Designing a minibinder for a LuxR family transcriptional regulator

The binder covers a patch of strands and surrounding loops on its target, a LuxR family transcriptional regulator from Actinomycetes. The strands mix hydrophobic side chains with arginine and threonine, while the loops are rich in polar and charged groups.

Target sequence: METVALGALGERLSAEARSASSGRCAVTIHGGHIHSLRQTLIAVAAGHALDEHENTGEVTLQLIRGRARVVAGSDTVELAEGDYVVIPLQWDSFEALEDTVVLLTAAVRGKPA

Starting design, a helical minibinder of 91 residues: SNLGNPTPEDIEEAAIRAVEEQDLDSYAYLLAVLRAASESGKEELLEMIEYVYDFYLFPFWVLKNVTESPEAREVLEEIIKVLREVKRRRQ

Folding the sequences together gives this model.
Amino acid sequence: METVALGALGERLSAEARSASSGRCAVTIHGGHIHSLRQTLIAVAAGHALDEHENTGEVTLQLIRGRARVVAGSDTVELAEGDYVVIPLQWDSFEALEDTVVLLTAAVRGKPA
Amino acid sequence: SNLGNPTPEDIEEAAIRAVEEQDLDSYAYLLAVLRAASESGKEELLEMIEYVYDFYLFPFWVLKNVTESPEAREVLEEIIKVLREVKRRRQ
Repeated sequence: METVALGALGERLSAEARSASSGRCAVTIHGGHIHSLRQTLIAVAAGHALDEHENTGEVTLQLIRGRARVVAGSDTVELAEGDYVVIPLQWDSFEALEDTVVLLTAAVRGKPA
Repeated sequence: SNLGNPTPEDIEEAAIRAVEEQDLDSYAYLLAVLRAASESGKEELLEMIEYVYDFYLFPFWVLKNVTESPEAREVLEEIIKVLREVKRRRQ
């Protein structure tokens, strides 16, 4: 089994996000078409955002670096480094208050056997 | 291409290709297959579209967020829209 240094990888992704026109950069940590568990590290440059999203399964967000604001329905939370949240079915906005790196984990339903 | 008469396998292969290739051509092909399948109204094709919604919405959302291509972003938005429409109608 191999390790991934999420802190160092996040720093590299954050530098790439600052140079990207979208202000965003992502890498798949674990996933692909054969896995039900999906984990993606996403860097979002300060002042940039992620699109609204509808979850098809359970999703968690761990803030690796930075600060962000998340709105889901009537709930608003500000997240700091080390914070963790279970994302409800729908989230409306994610805004990076600083250069931010998050680990998103999604459990998706597989094809019935 | 089997755009005129897609099969469930055509839909799944198009989704896998889009996630693996991550380019405008693969996104455009997937969108065309999804539209043809949705318009057909065939139950087995609609079931496969629901599977694509359940299993691929997350990676398509990631790709839409990070693409540097305005054209690719637009096609990915349309893919997600078709998936949502089919899922909503069948609930």

All structures and binding effects here are computed predictions, with no experimental measurement behind them. Each variant mutates the working design, meaning the best binder so far, and its mutations carry forward only where stated.

1. Problem: Binder W61, in helix 3, nestles among target L50, D51, H53, W91 and L104 and hydrogen-bonds to the backbone of D51 and E52. What does W61Y do? Solution: The variant is predicted to bind far more weakly. Tyrosine touches only target H53 and E54, and the hydrogen bonds disappear. Its smaller ring probably cannot both fill the pocket and reach the backbone as the indole does.

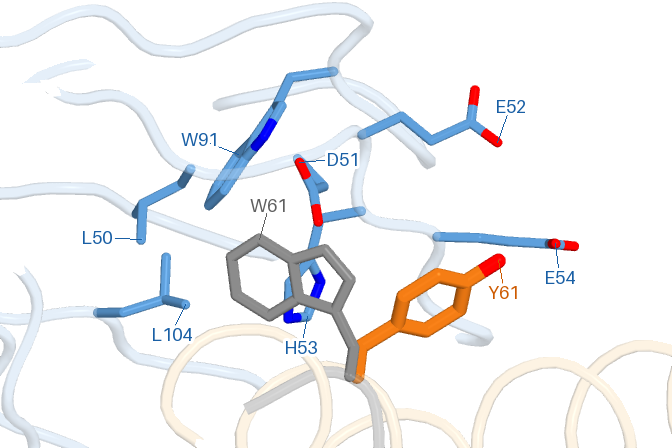
W61Y (old side chain gray, new orange) with target residues in blue, including L50, D51, H53 and W91. Each close-up shows one of several predicted models, with close polar atoms joined by dashes; the text goes by what most predictions agree on, which may be fewer bonds.

2. Problem: In helix 3, binder Y51 rests against target K111, and the backbone of binder D54 hydrogen-bonds to target T56. How does Y51L+D54N fare? Solution: The pair is predicted to be harmless. L51 has no lasting contact, while N54 keeps the bond, which needs no particular side chain. The contact made by Y51 seems dispensable here.

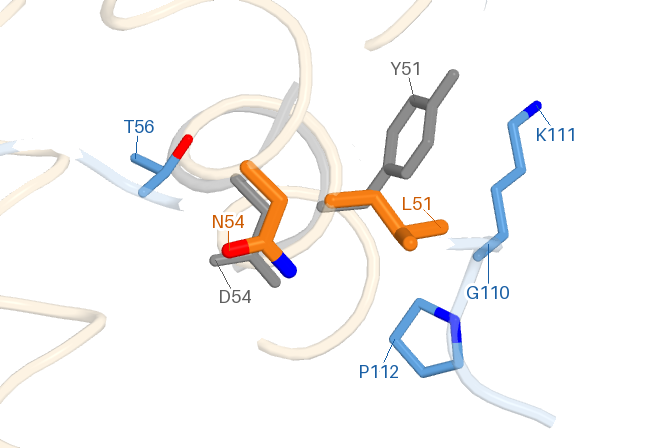
Y51L+D54N with target T56, G110, K111 and P112.

3. Problem: Binder W61 fills the pocket by target L50 and W91, while R84 in helix 4 forms salt bridges with target E52 and E54. What follows from W61Y+R84E? Solution: The predicted effect is strongly negative, and the binder cannot be placed reliably. Glutamate might be repelled by the acidic loop, but W61Y is already very damaging alone, so the share due to R84E is unknown.

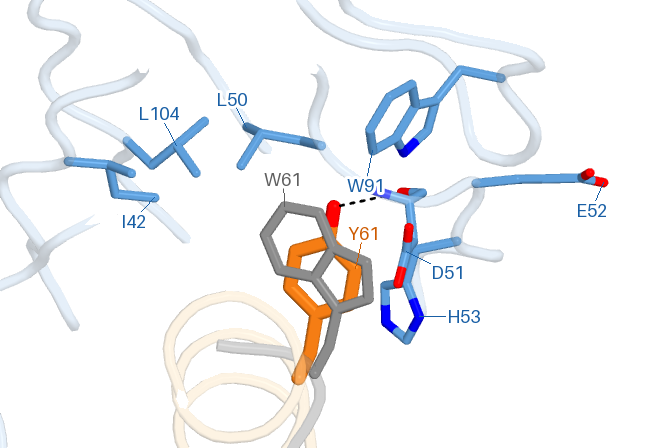
W61Y with target I42, L50, H53, W91 and L104.

4. Problem: Binder Y53, in helix 3, hydrogen-bonds to target E54 and touches target T56, near the pocket holding binder W61. What about Y53T+W61Y? Solution: This combination is predicted to be very harmful. No dependable arrangement of the complex emerges. Losing tryptophan could explain that much, leaving the effect of Y53T unresolved.

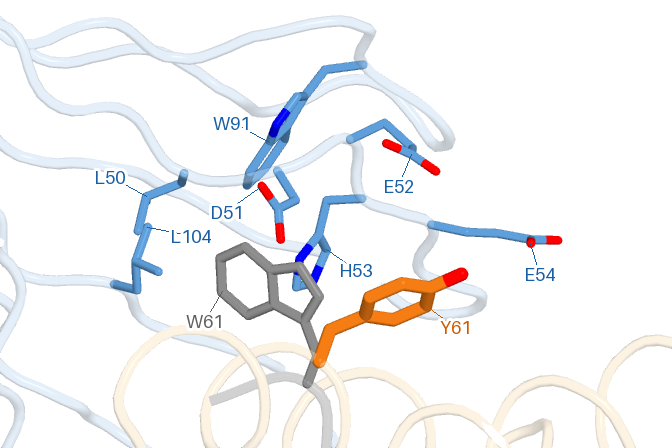
W61Y beside target L50 through E54, W91 and L104.

5. Problem: Binder L57 in helix 3 lies against target H53 and T56. Binder R73 in helix 4 forms a salt bridge with target D51 but sits near like-charged R24. How does L57K+R73V compare? Solution: Weaker binding is predicted. K57 hydrogen-bonds to target H53 and the E54 backbone, but V73 makes no stable contact and binder W61 loses its hold on target D51. The losses around D51 may outweigh the new bonds, though neither mutation is tested alone.

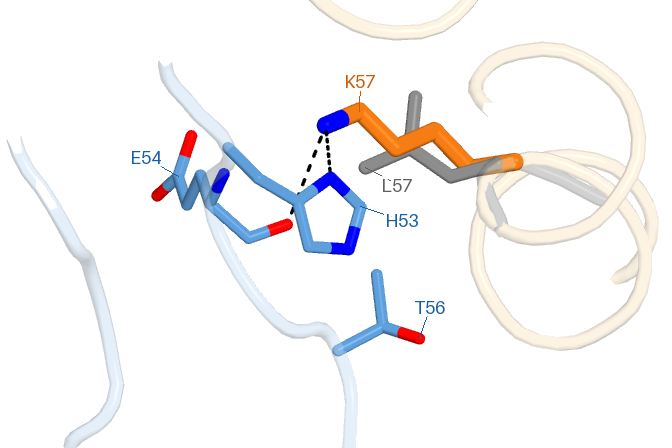
L57K with target H53, E54 and T56.

6. Problem: Binder E20, in helix 1, only grazes target H33. What does the charge reversal E20R do? Solution: The predicted effect is neutral. Arginine finds no regular partner, suggesting that this position is too peripheral for its charge to matter.

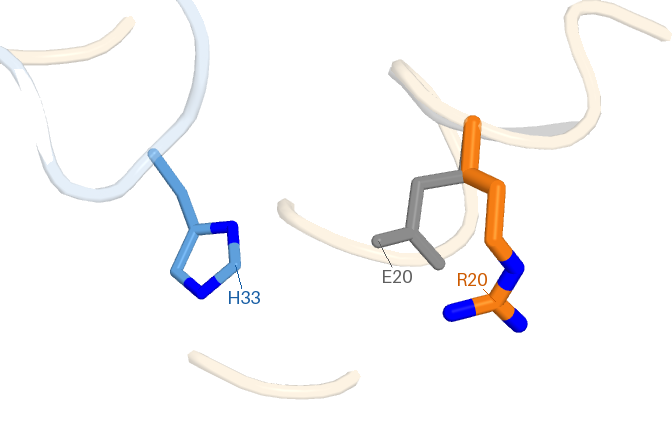
E20R with target H33.

7. Problem: Binder D54 bonds through its backbone to target T56. Its helix 3 neighbor F55 contacts target H33, H35, R38 and V108 through G110. What happens with D54Y+F55V? Solution: Predicted binding is about the same. V55 retains only the H33 contact and a backbone bond to R38, while Y54 adds packing against target T56 and R109. A gain may offset a loss, or the phenylalanine may contribute little.

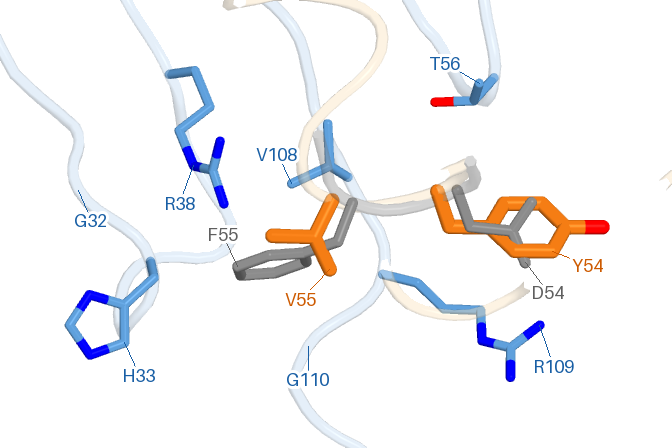
D54Y+F55V with target H33, R38, T56 and R109.

8. Problem: In helix 3, binder Y56 touches target H33, and binder F58 sits on target R38, T40, L104 and A106. What is the effect of Y56G+F58Y? Solution: The pair is predicted to be harmful. Y58 keeps those contacts and hydrogen-bonds to T40, but G56 loses touch with the target, and binder D54 loses its bond to target T56. Glycine may loosen the helix, or the hydroxyl may suit this partly hydrophobic site poorly.

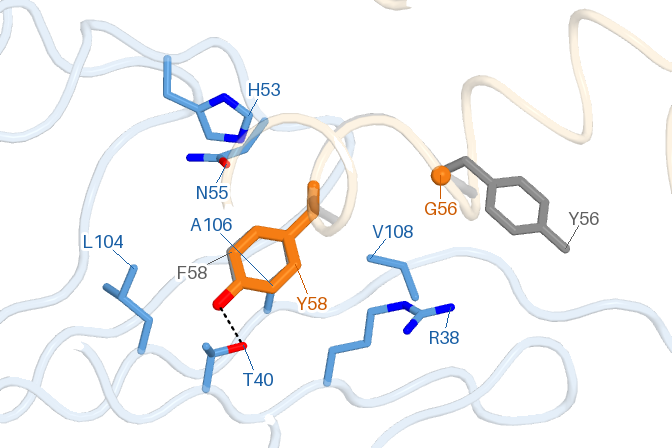
Y56G+F58Y with target R38, T40, L104 and A106.

9. Problem: Binder I16, in helix 1, leans on target H33. Does I16H change anything? Solution: It is predicted to be harmless. Histidine only brushes H33, so close packing at this edge appears to count for little.

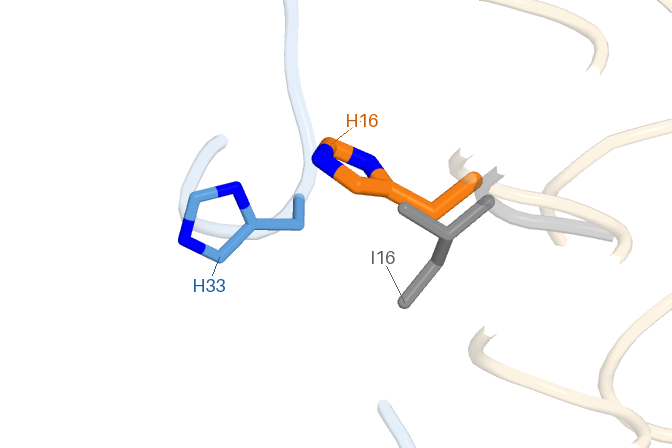
I16H with target H33.

10. Problem: Binder F55 lies by target R38, between the loops carrying target H33 and R109. How does F55R fare? Solution: The variant is predicted to bind more tightly and becomes the working design. Arginine hydrogen-bonds to the backbone of target G32, H33, H35 and R109 while still touching H33 and V108. Its charged tip probably satisfies carbonyl oxygens to which a phenyl ring can donate no such bonds.

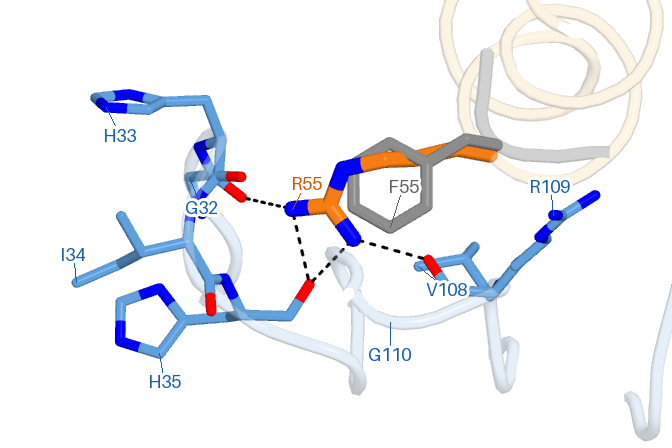
F55R with target G32, H33, H35, V108 and R109.

11. Problem: Binder E50, in helix 3, makes marginal contact with target R109. What does E50D do? Solution: No appreciable change is predicted. Aspartate forms a salt bridge with R109, but competition from water may leave such a pairing with little net value.

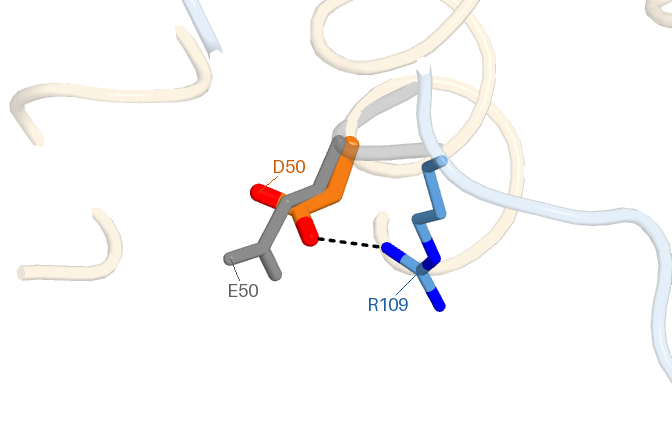
E50D with target R109.

12. Problem: Binder R55 bonds to the backbone of target G32, H33, H35 and R109. Binder E68, in a loop, touches target A20 and hydrogen-bonds to S21. What follows from R55K+E68N? Solution: The predicted effect is positive, and both mutations enter the working design. Lysine preserves those backbone bonds. N68 bonds to the backbone and side chains of target S21 and S22, and the backbone of binder V66 also reaches S22. This richer network is a plausible cause, although the pair alone cannot establish it.

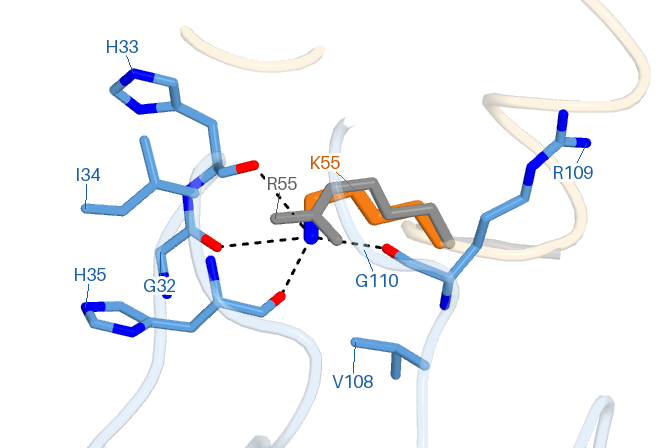
R55K with target G32, H33, H35 and R109.

13. Problem: Binder E12 in helix 1 forms a salt bridge with target K111, while binder K55 links the target's H33 and R109 loops. How does E12L+K55Y compare? Solution: It is predicted to bind more weakly. L12 has no persistent partner. Y55 bonds to the backbone of target R109 and G110 but abandons the H33 loop. Either that loss or the missing salt bridge could be responsible.

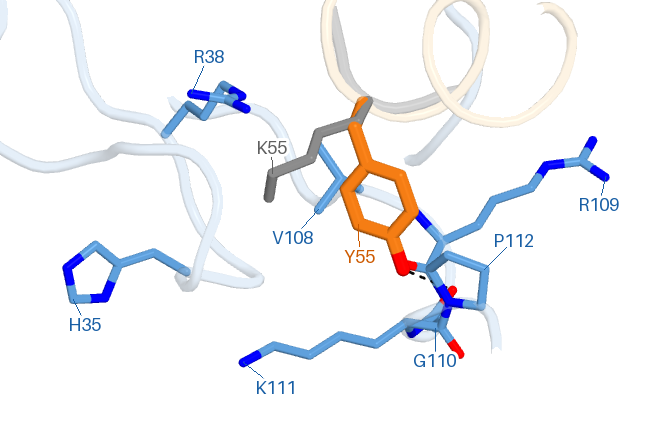
K55Y with target R38, V108, R109 and G110.

14. Problem: Binder K55 donates hydrogen bonds to the backbone of target G32, H33, H35 and R109. What does K55L do? Solution: The mutation is predicted to be harmful. Leucine makes only a bond from its own backbone to target R38. The likely reason is that its nonpolar side chain offers the loop carbonyls neither a donor nor a positive charge.

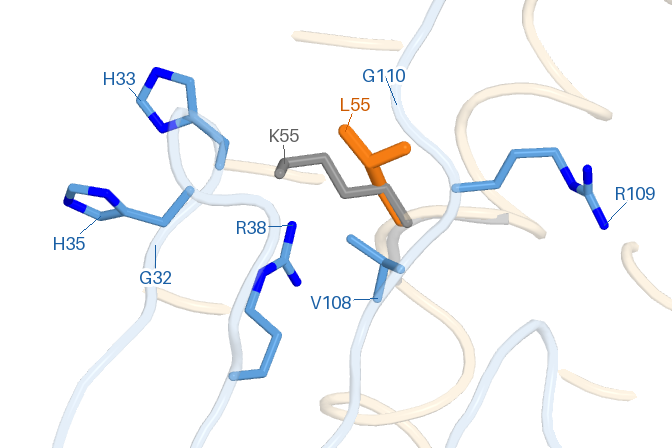
K55L with target G32, H33, H35, R38 and R109.

15. Problem: Binder E12 pairs with target K111. Binder N65, in helix 3, touches target L50 and hydrogen-bonds with R24 and the D51 backbone. What about E12A+N65Q? Solution: The predicted effect is neutral. A12 gives up the salt bridge, while Q65 keeps its partners and adds a bond to the D51 side chain. Unless these cancel, the bridge matters little, which points to K55Y in variant 13.

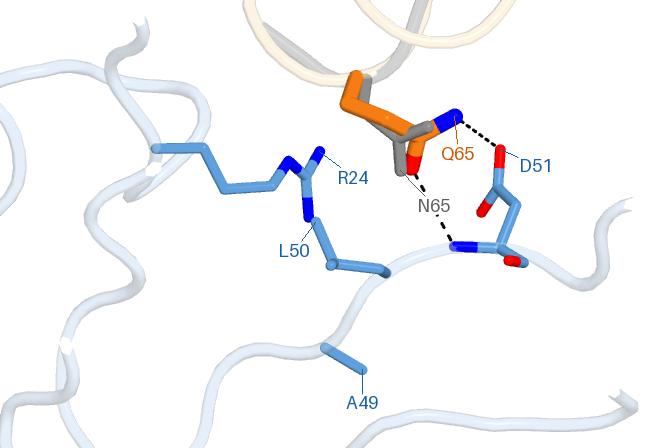
N65Q with target R24, A49, L50 and D51.

16. Problem: Binder Y51 now rests on target R109, and binder Y53 engages target E54 and T56. What happens with Y51S+Y53S? Solution: The predicted effect is negative. S51 falls out of contact, S53 scarcely reaches T56, and binder K55 loses its bonds to target H33 and H35. The rings may brace helix 3 against the target. Variant 2 tolerates leucine at 51, hinting that Y53 matters more, but serine there could behave differently.

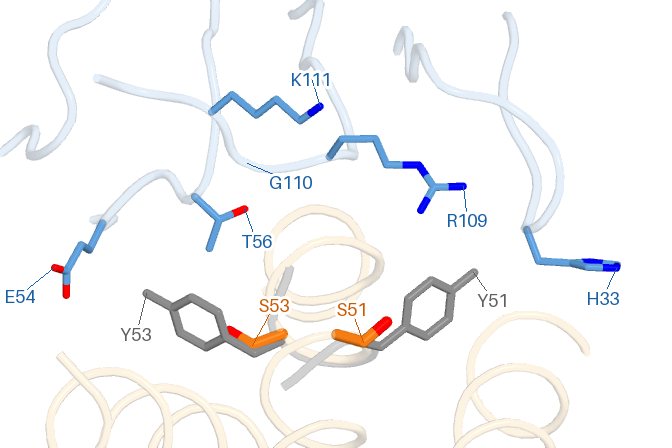
Y51S+Y53S with target H33, E54, T56 and R109.

17. Problem: Binder K55 touches target H33 and R109 and bonds to both their loops. What does the reversion K55R do? Solution: It is predicted to be harmless, and lysine stays. Arginine reaches the same backbone partners, so the two seem interchangeable. This suggests that E68N supplies the gain in variant 12.

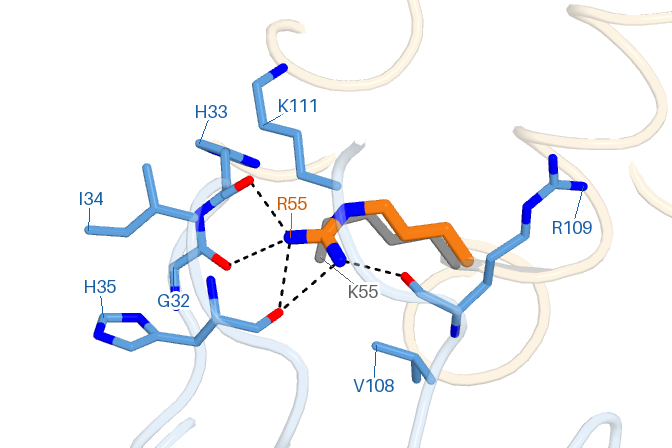
K55R with target G32, H33, H35, V108 and R109.

18. Problem: Binder V19 in helix 1 just skims target R38, and binder K55 spans the target's H33 and R109 loops. How does V19L+K55Y fare? Solution: Binding is predicted to weaken. L19 makes no consistent contact, and Y55 bonds to the backbone of target R109 and K111 but again misses the H33 loop. With variants 13 and 14, this makes the loss of lysine the likelier cause.

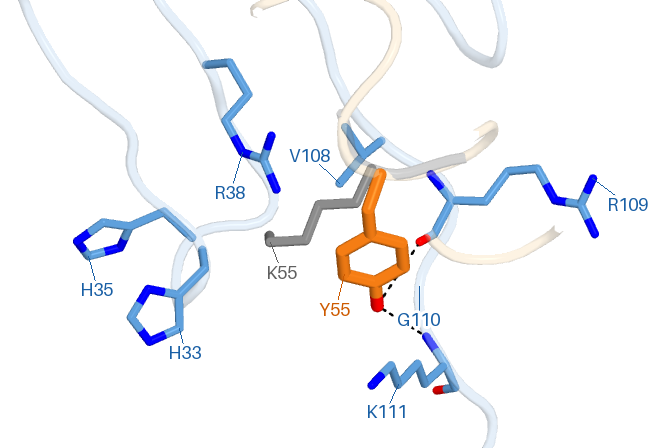
K55Y with target H33, R38, R109 and K111.

19. Problem: Binder D54 bonds through its backbone to target T56 and now forms a salt bridge with R109. Binder P59, also in helix 3, touches target R38. What follows from D54Y+P59D? Solution: The pair is predicted to be helpful and joins the working design. Y54 keeps the backbone bond and lies against target T56 and P112, while D59 forms a salt bridge with R38. Binder K55 loses some side-chain bonds but keeps the one to H33 and gains backbone bonds to R38 and R109. New packing, charge pairing and removal of a helix proline could all contribute, and neither mutation can be credited alone.

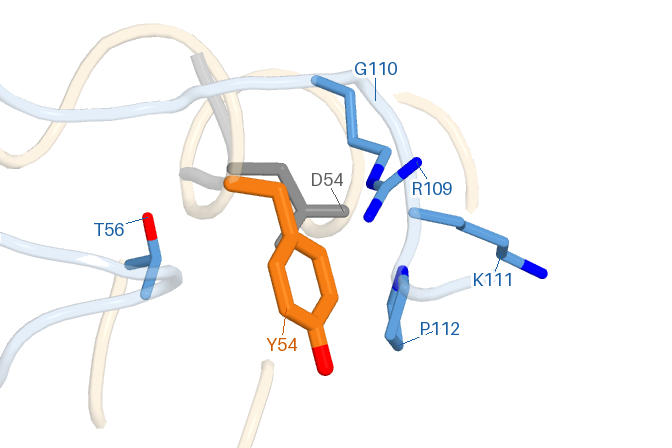
D54Y with target T56, R109 and P112.

The best design overall carries D54Y+F55K+P59D+E68N and is predicted to bind far more tightly than the starting design, with a confidently modelled interface.

Final sequence: SNLGNPTPEDIEEAAIRAVEEQDLDSYAYLLAVLRAASESGKEELLEMIEYVYYKYLFDFWVLKNVTNSPEAREVLEEIIKVLREVKRRRQ

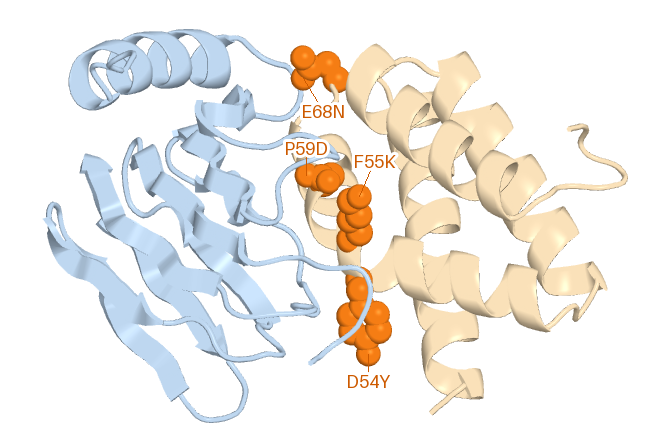
The final complex, with the target pale blue, the binder pale orange and side chains that differ from the start as orange spheres.

The predictions favor an interface built on binder helix 3. Position 61 calls for tryptophan, which fills the pocket by target L50, W91 and L104 while bonding to the adjacent backbone. Position 55 favors lysine or arginine, long positive donors that reach the backbone of the target's H33 loop. At binder loop position 68, asparagine appears to suit target S21 and S22. Tyrosine at 54 and aspartate at 59 are favored as a pair, supplying a ring beside target T56 and a negative charge beside target R38.

The predictions also support keeping binder Y53, Y56, L57, F58 and R73, though that evidence comes only from paired mutations. Binder positions 16, 20 and 50 tolerate the changes tried without benefiting. The choices most clearly disfavored are tyrosine at 61, leucine or tyrosine in place of the positive residue at 55, and trimming both 51 and 53 to serine.